# A nanobody against a DUF4286 family protein

Our target was a DUF4286 family protein from a Bacteroidota bacterium. The site was mostly helical, with one strand alongside, and mixed hydrophobic side chains with polar and charged ones. Every structure and binding outcome here was computed, not measured.

The target: MRIYAVRVELEAEIAEAWQRWMVHTHIPEVLQTGYFRGHRFGEVVEPPPPAGYRTFLVLYEAASAESLQAYLEKEAPRLRAAYPPEFQGRFRAERWVWEMR

The starting nanobody: QVQLVESGGGLVQAGGSLRLSCAASGYTSSILVYGWYRQAPGKERELVAGINRDSDRTYYADSVKGRFTISRDNAKNTVYLQMNSLKPEDTAVYYCAAVALLGRLKLYWGQGTQVTVSS

Computed backbone of the complex, before any changes:
């Protein structure tokens, strides 16, 4: 099983609005693509974020490497482009792909 | 538990139209997005159209843009797919699906309805 992990570091000021958007809009639209069978979403407590920031982690469970590759090619560009303008320039994201052991 | 029941499938000639309906029941206020998917024989299921329950955000696959329209009636907990200018390659089983927040986000599926487009 492959895990698509996204770590998001945000200005603390936007974190509540961003969380609401993630739970009510973005994650549902990612799951709707049908390439993932589960997810986890949470705020990173340790290590603590830099002052004035909050950090979140989203884990998406892909059934296979092929499903994840298809998502990254076919769907991810449009979902990244749909990021609300009020968040632009106020966060950064890092992405990893894990192989579950 | 969210339940989804599709209707409106059938046989239609190329160039024709069909309207699919999907009635949702159980915890319907927890639904965040609806989607229509299709699966043709020997092919993978694909997302065709999506709509947010509480906003105007929609999605269409490139293969159906300009021909298919997704809409919703939240008072009836029903989502629709209007399919115009149908082609033989639109032949598939069409599935309604919803993502709902019930403790966690989960994708729920209907049983499917057959659409057959003859040339």

Numbering runs sequentially along each chain, without an antibody scheme, and mutations always refer to the binder. At the start, the binder's CDR1 and CDR3 loops met around the target's Pro28, its framework touched the target's Gln32, and CDR2 reached the target's Glu29 and Arg78.

## The loops along the target's helices

We began with valine 33 to isoleucine in CDR1 and leucine 107 to isoleucine in CDR3, and predicted binding went up. Val33 had rested on the target's Pro28 and Gln32, and the longer isoleucine also reached Glu29. Position 107 only grazed the target's Leu31 either way, while the binder's Val99 lost some packing. The extra reach at 33 was a plausible cause, though not an isolated one. This became the running best.

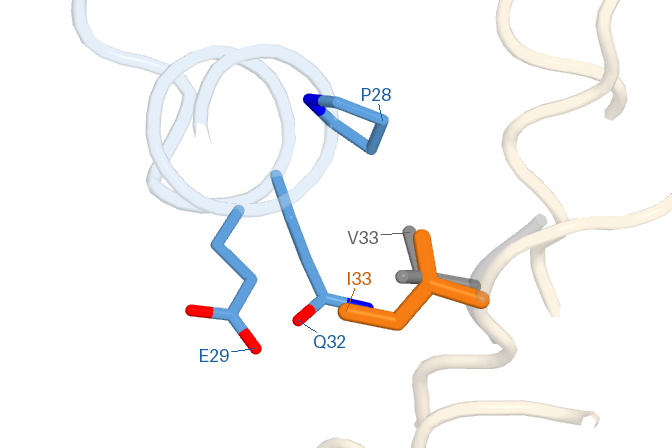
Valine 33 to isoleucine beside the target's Pro28, Glu29 and Gln32, with the old side chain gray, the new one orange and target residues blue. Here and below, any dashes link polar atoms that lie close in one sampled model; only those that persist from model to model count as bonds in the text.

My read on arginine 57 to glycine with tyrosine 59 to glutamine, both in CDR2, was a large predicted loss in affinity. Arg57 had lain against the target's Thr25 and formed a salt bridge with Glu29, while Tyr59 had leaned on Arg78. Without them, the model could not place the binder reliably.

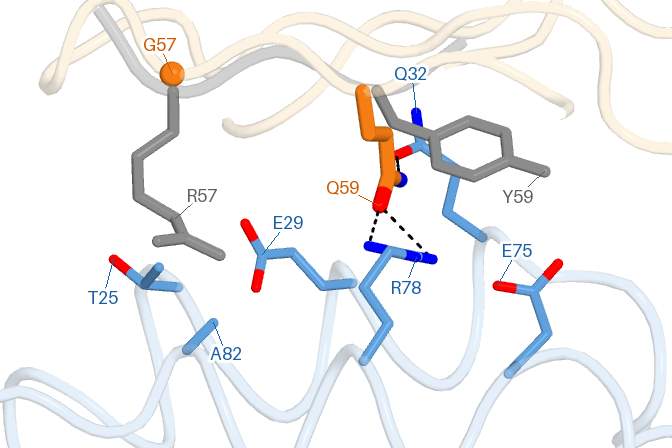
Arginine 57 to glycine and tyrosine 59 to glutamine, with the target's Thr25, Glu29, Glu75 and Arg78.

Valine 99 to isoleucine, in CDR3, made the nanobody a better predicted binder. In the running best, Val99 had packed only on the target's Pro28; isoleucine added Leu31 and Gln32, although the binder's Ile33 slipped off Pro28. One more carbon apparently filled the space better. We carried it forward.

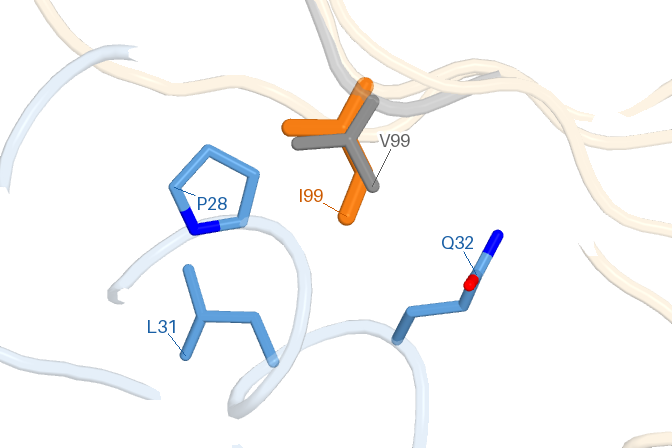
Valine 99 to isoleucine, with the target's Pro28, Leu31 and Gln32.

With arginine 104 to glutamate and leucine 105 to tyrosine in CDR3, the target was predicted to be engaged better than by the running best. Arg104 had sat near the target's Arg40, positive against positive, whereas glutamate made no lasting contact. Tyrosine kept leucine's packing on the target's Ile27, Pro28, Leu31 and His39, and added both packing and a backbone hydrogen bond at Val23. Nearby, the binder's Leu32 and Ile33 gained contact with Pro28, while Ile99 and Leu101 gave some contacts up. Less repulsion, broader packing or both could have helped, and both mutations joined the running best.

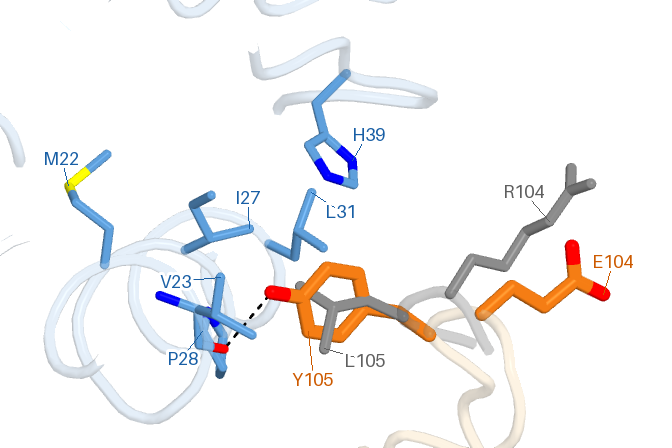
Arginine 104 to glutamate and leucine 105 to tyrosine, with the target's Val23, Ile27, Pro28, Leu31 and His39.

## CDR3 and its neighbors

When we changed tyrosine 59 to serine and tyrosine 105 to histidine, predicted binding fell sharply. Histidine kept all of Tyr105's partners, hydrogen bond included, but the small serine barely reached the target's Arg78. The binder's Leu32 and Arg57 also lost some packing, despite gains elsewhere. That cast suspicion on position 59, though a smaller, more polar ring at 105 may also have cost something.

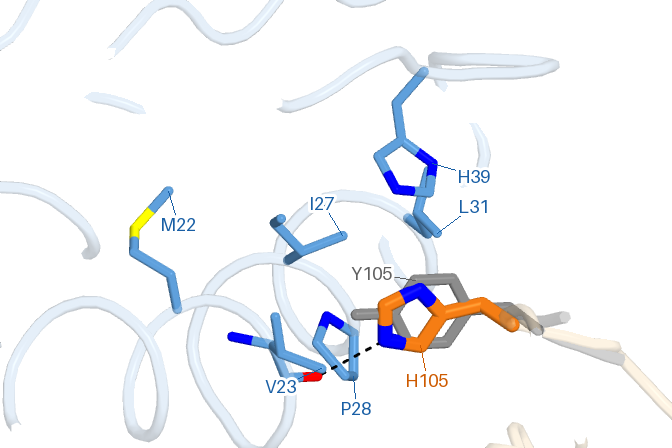
Tyrosine 105 to histidine, with the target's Val23, Ile27, Pro28, Leu31 and His39.

For glycine 50 to leucine in CDR2 with leucine 101 to isoleucine in CDR3, the forecast was a large drop in affinity. Gly50 had only brushed the target's Gln32, and Leu101 its Val23 and His24, yet the variant had no dependable pose. Such light contacts did not explain the result.

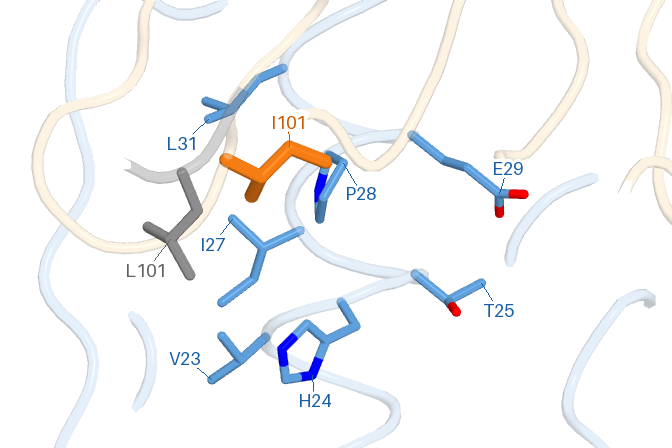
Leucine 101 to isoleucine, with the variant laid onto the earlier design's pose, near the target's Val23, His24 and Pro28.

Isoleucine 33 to valine with tyrosine 105 to leucine, two returns to the starting residues, made the modelled binding worse. Valine no longer reached the target's Glu29, and leucine gave up the packing and hydrogen bond at Val23. This supported the larger residues as a pair, without dividing the credit.

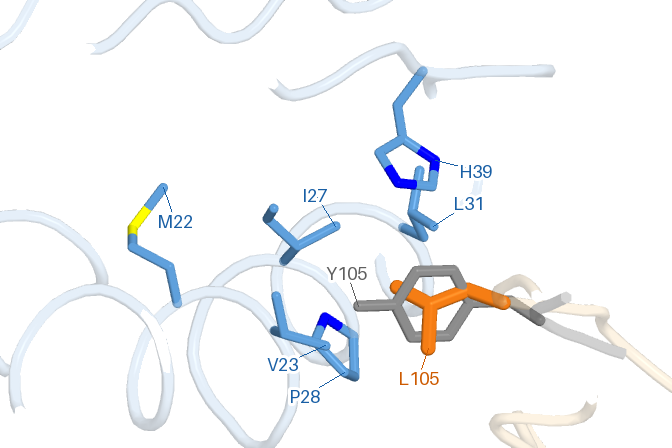
Tyrosine 105 to leucine, with the target's Val23, Ile27, Pro28, Leu31 and His39.

With tyrosine 105 to proline alone, the target was expected to be held far less well than by the running best. Of tyrosine's broad footprint, only the contact with the target's His39 survived, and small gains by other binder residues did not compensate. Proline is compact and constrains the backbone, so it probably could not cover this hydrophobic patch.

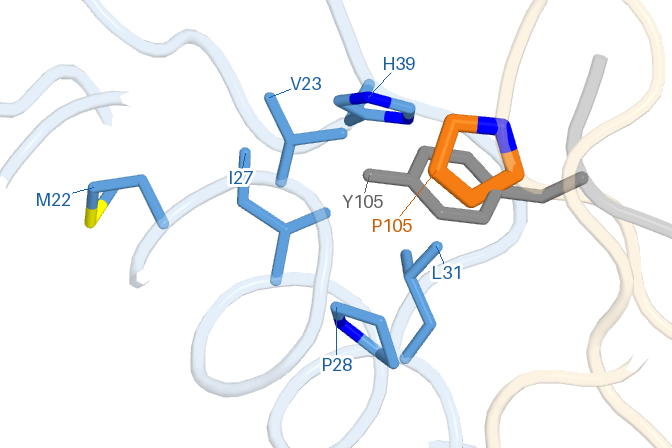
Tyrosine 105 to proline, with the target's Val23, Ile27, Pro28, Leu31 and His39.

## CDR1 and the surface around the target's Pro28

Once we changed leucine 32 to arginine in CDR1 and glycine 50 to serine, computed binding dropped steeply. The binder's Leu32 had nestled against the target's His24 and Pro28, and the variant found no convincing pose. A charged side chain may have suited those rings poorly, but the serine could also have contributed.

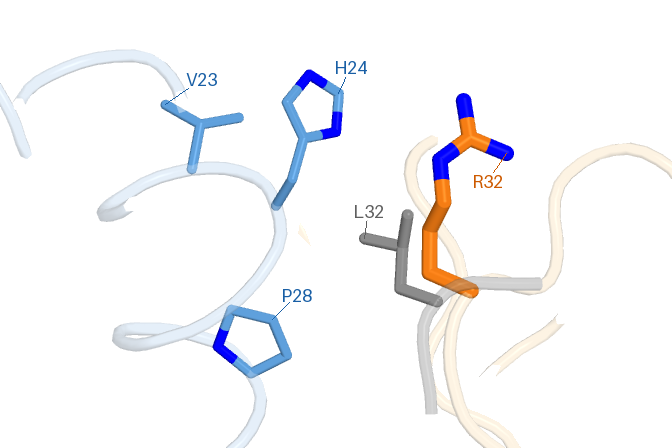
Leucine 32 to arginine, with the target's Val23, His24 and Pro28.

I read isoleucine 33 to alanine with isoleucine 99 to methionine as a large predicted loss. Alanine gave up the target's Pro28 and Glu29 and scarcely touched Gln32. Methionine kept Leu31 but traded Gln32 for Pro28. Both positions thus loosened their hold on the target's Gln32, which may have been costly.

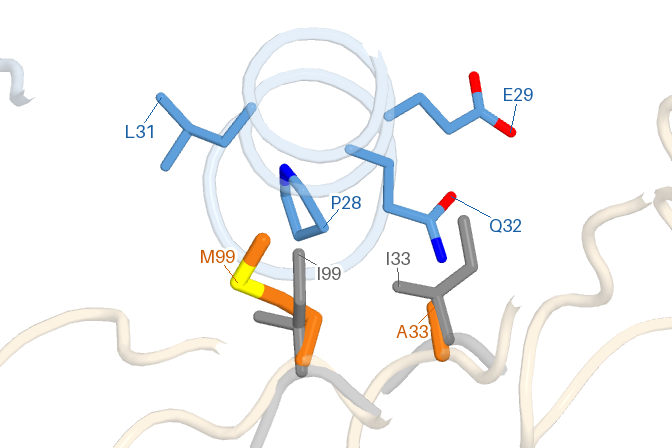
Isoleucine 33 to alanine and isoleucine 99 to methionine, with the target's Pro28, Glu29, Leu31 and Gln32.

Leucine 32 to asparagine with arginine 57 to threonine gave a much weaker predicted binder. In the running best, Arg57 hydrogen-bonded to the backbone of the target's Ala82, besides contacting Thr25 and Glu29. Threonine had neither its length nor its charge, and asparagine made a hydrophobic position polar. No reliable pose emerged.

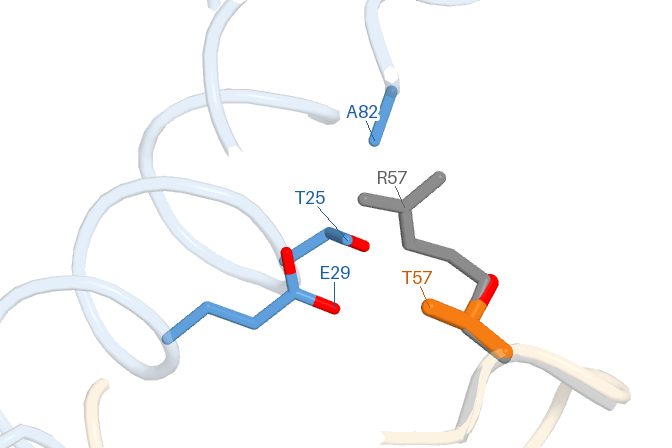
Arginine 57 to threonine, with the variant laid onto the earlier design's pose, near the target's Thr25, Glu29 and Ala82.

With leucine 32 to threonine and tyrosine 34 to lysine in CDR1, modelled engagement was far poorer than for the running best, and the binder's placement was uncertain. Tyr34 had bonded to the target's Gln32 through its backbone, which lysine could in principle also do. Thinner packing at the binder's position 32 was one possible cause, and the new charge another.

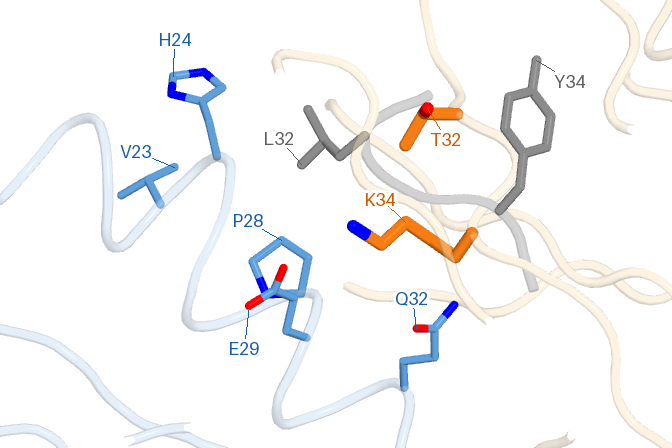
Leucine 32 to threonine and tyrosine 34 to lysine, with the variant laid onto the earlier design's pose, near the target's His24, Pro28 and Gln32.

When we made leucine 32 to valine and isoleucine 33 to glutamine, predicted binding went far down, again without a trustworthy pose. Both original residues had packed on the target's Pro28. Shortening one and making the other polar plausibly weakened that shared hydrophobic contact.

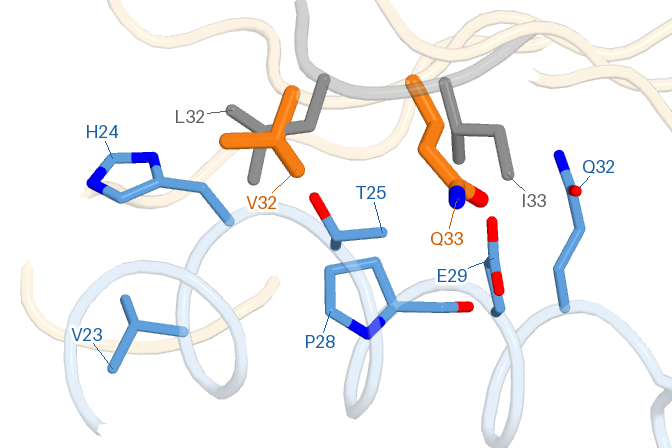
Leucine 32 to valine and isoleucine 33 to glutamine, with the target's His24, Pro28, Glu29 and Gln32.

## CDR2 and the central packing

My reading of tyrosine 34 to glutamate with arginine 57 to methionine was a predicted loss in affinity. Glutamate preserved the backbone hydrogen bond to the target's Gln32. Methionine, long but uncharged, lost the target's Thr25 and the Glu29 salt bridge, and only skimmed Ala82. The contacts therefore pointed to position 57.

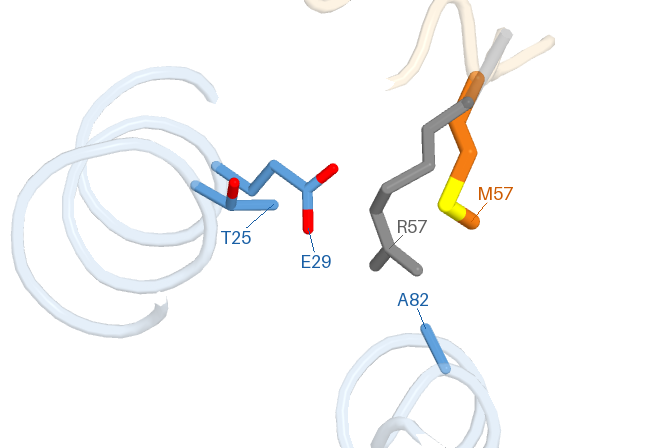
Arginine 57 to methionine, with the target's Thr25, Glu29 and Ala82.

Glycine 50 to serine with tyrosine 59 to histidine made computed binding much worse. Yet serine gained a hydrogen bond to the target's Gln32, and histidine added one to Arg78 while still packing there. The binder's Arg57 lost the target's Thr25, but the contacts hardly explained so large a drop. New hydrogen bonds need not pay off, since polar groups must shed water to form them.

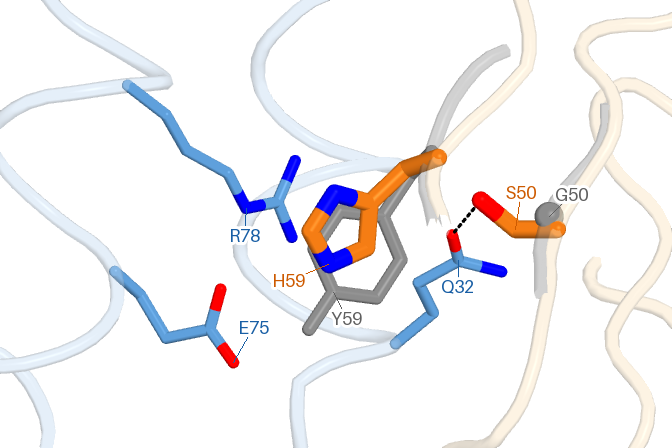
Glycine 50 to serine and tyrosine 59 to histidine, with the target's Gln32, Glu75 and Arg78.

With isoleucine 33 to asparagine and tyrosine 105 to isoleucine, the target was predicted to be bound far more weakly than by the running best. The binder adopted a different pose. Asparagine hydrogen-bonded to the target's Gln32 but left Pro28 and Glu29, and position 105 moved over to Arg78 and Ala82. The original side chains had probably helped set the orientation.

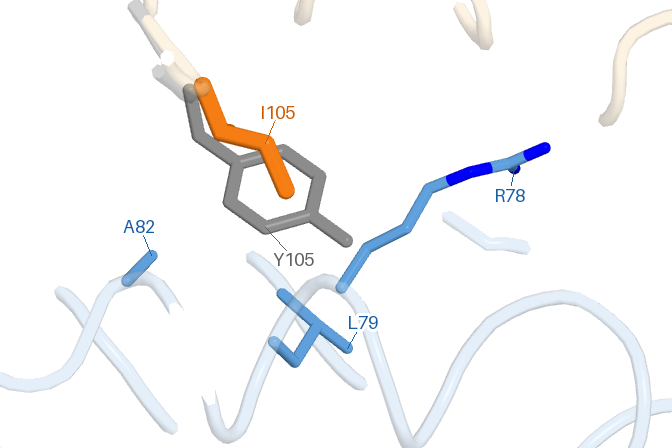
Tyrosine 105 to isoleucine, with the old binder laid onto the new pose, near the target's Arg78, Leu79 and Ala82.

When we changed isoleucine 99 to phenylalanine alone, expected binding fell a long way. The ring still touched the target's Leu31 and Gln32, but the binder's Ile33 lost the target's Pro28, and Tyr105 lost its packing on Val23. Where isoleucine had improved on valine, this bulkier residue seemed to crowd its neighbors.

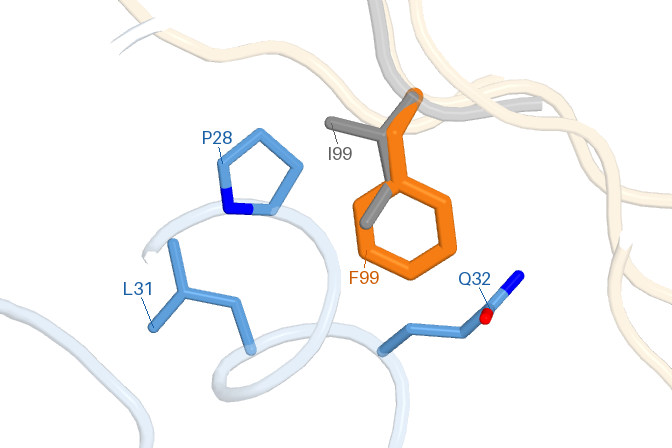
Isoleucine 99 to phenylalanine, with the target's Pro28, Leu31 and Gln32.

For arginine 57 to tyrosine, my read was a large predicted loss of affinity. Tyrosine lay against the target's Glu29 and hydrogen-bonded to Arg78, but the salt bridge and the contacts with Thr25 and Ala82 disappeared. This single mutation suggested that size and a hydrogen bond could not replace arginine's charge and reach.

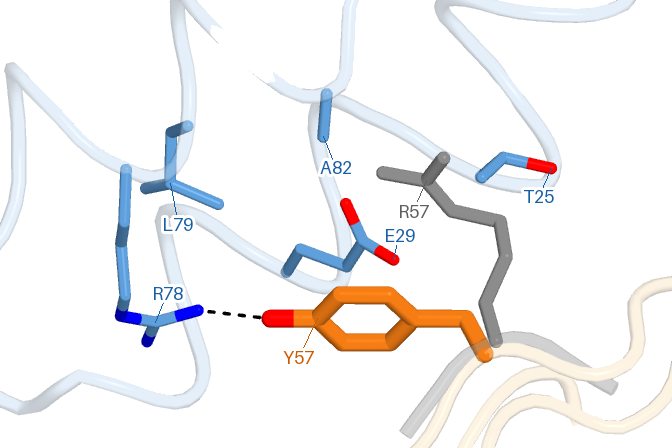
Arginine 57 to tyrosine, with the target's Thr25, Glu29, Arg78 and Ala82.

## What this surface asks of a binder

The best design overall was the fourth, carrying Ile33, Ile99, Glu104, Tyr105 and Ile107. Its interface was confidently modelled, and it was predicted to bind far better than the start.

Its sequence: QVQLVESGGGLVQAGGSLRLSCAASGYTSSILIYGWYRQAPGKERELVAGINRDSDRTYYADSVKGRFTISRDNAKNTVYLQMNSLKPEDTAVYYCAAIALLGEYKIYWGQGTQVTVSS

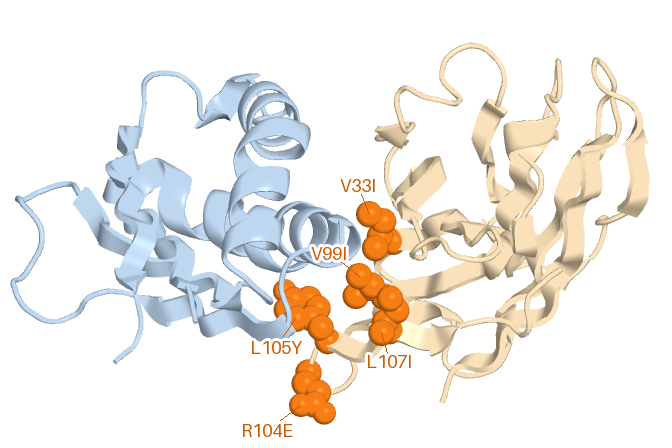
The final complex, with the target pale blue, the binder pale orange and side chains that differ from the start as orange spheres.

The predictions favored well-fitted hydrophobic packing around the target's Pro28 and Leu31. That meant leucine at the binder's position 32, isoleucines at 33 and 99, and a tyrosine at 105 that spanned the patch and bonded to the backbone of the target's Val23. They also favored arginine at 57, opposite the target's Glu29, and designs that kept Tyr59 against the target's Arg78. The binder's Tyr34 backbone, Tyr37 and Leu47 held the target's Gln32.

The clearest things to avoid were phenylalanine at 99, proline at 105 and tyrosine at 57, each tested alone. Paired mutations argued more tentatively against smaller or polar residues at 32 and 33, any other uncharged residue at 57, replacing Gly50 or Tyr59, and a positive charge at 104 near the target's Arg40.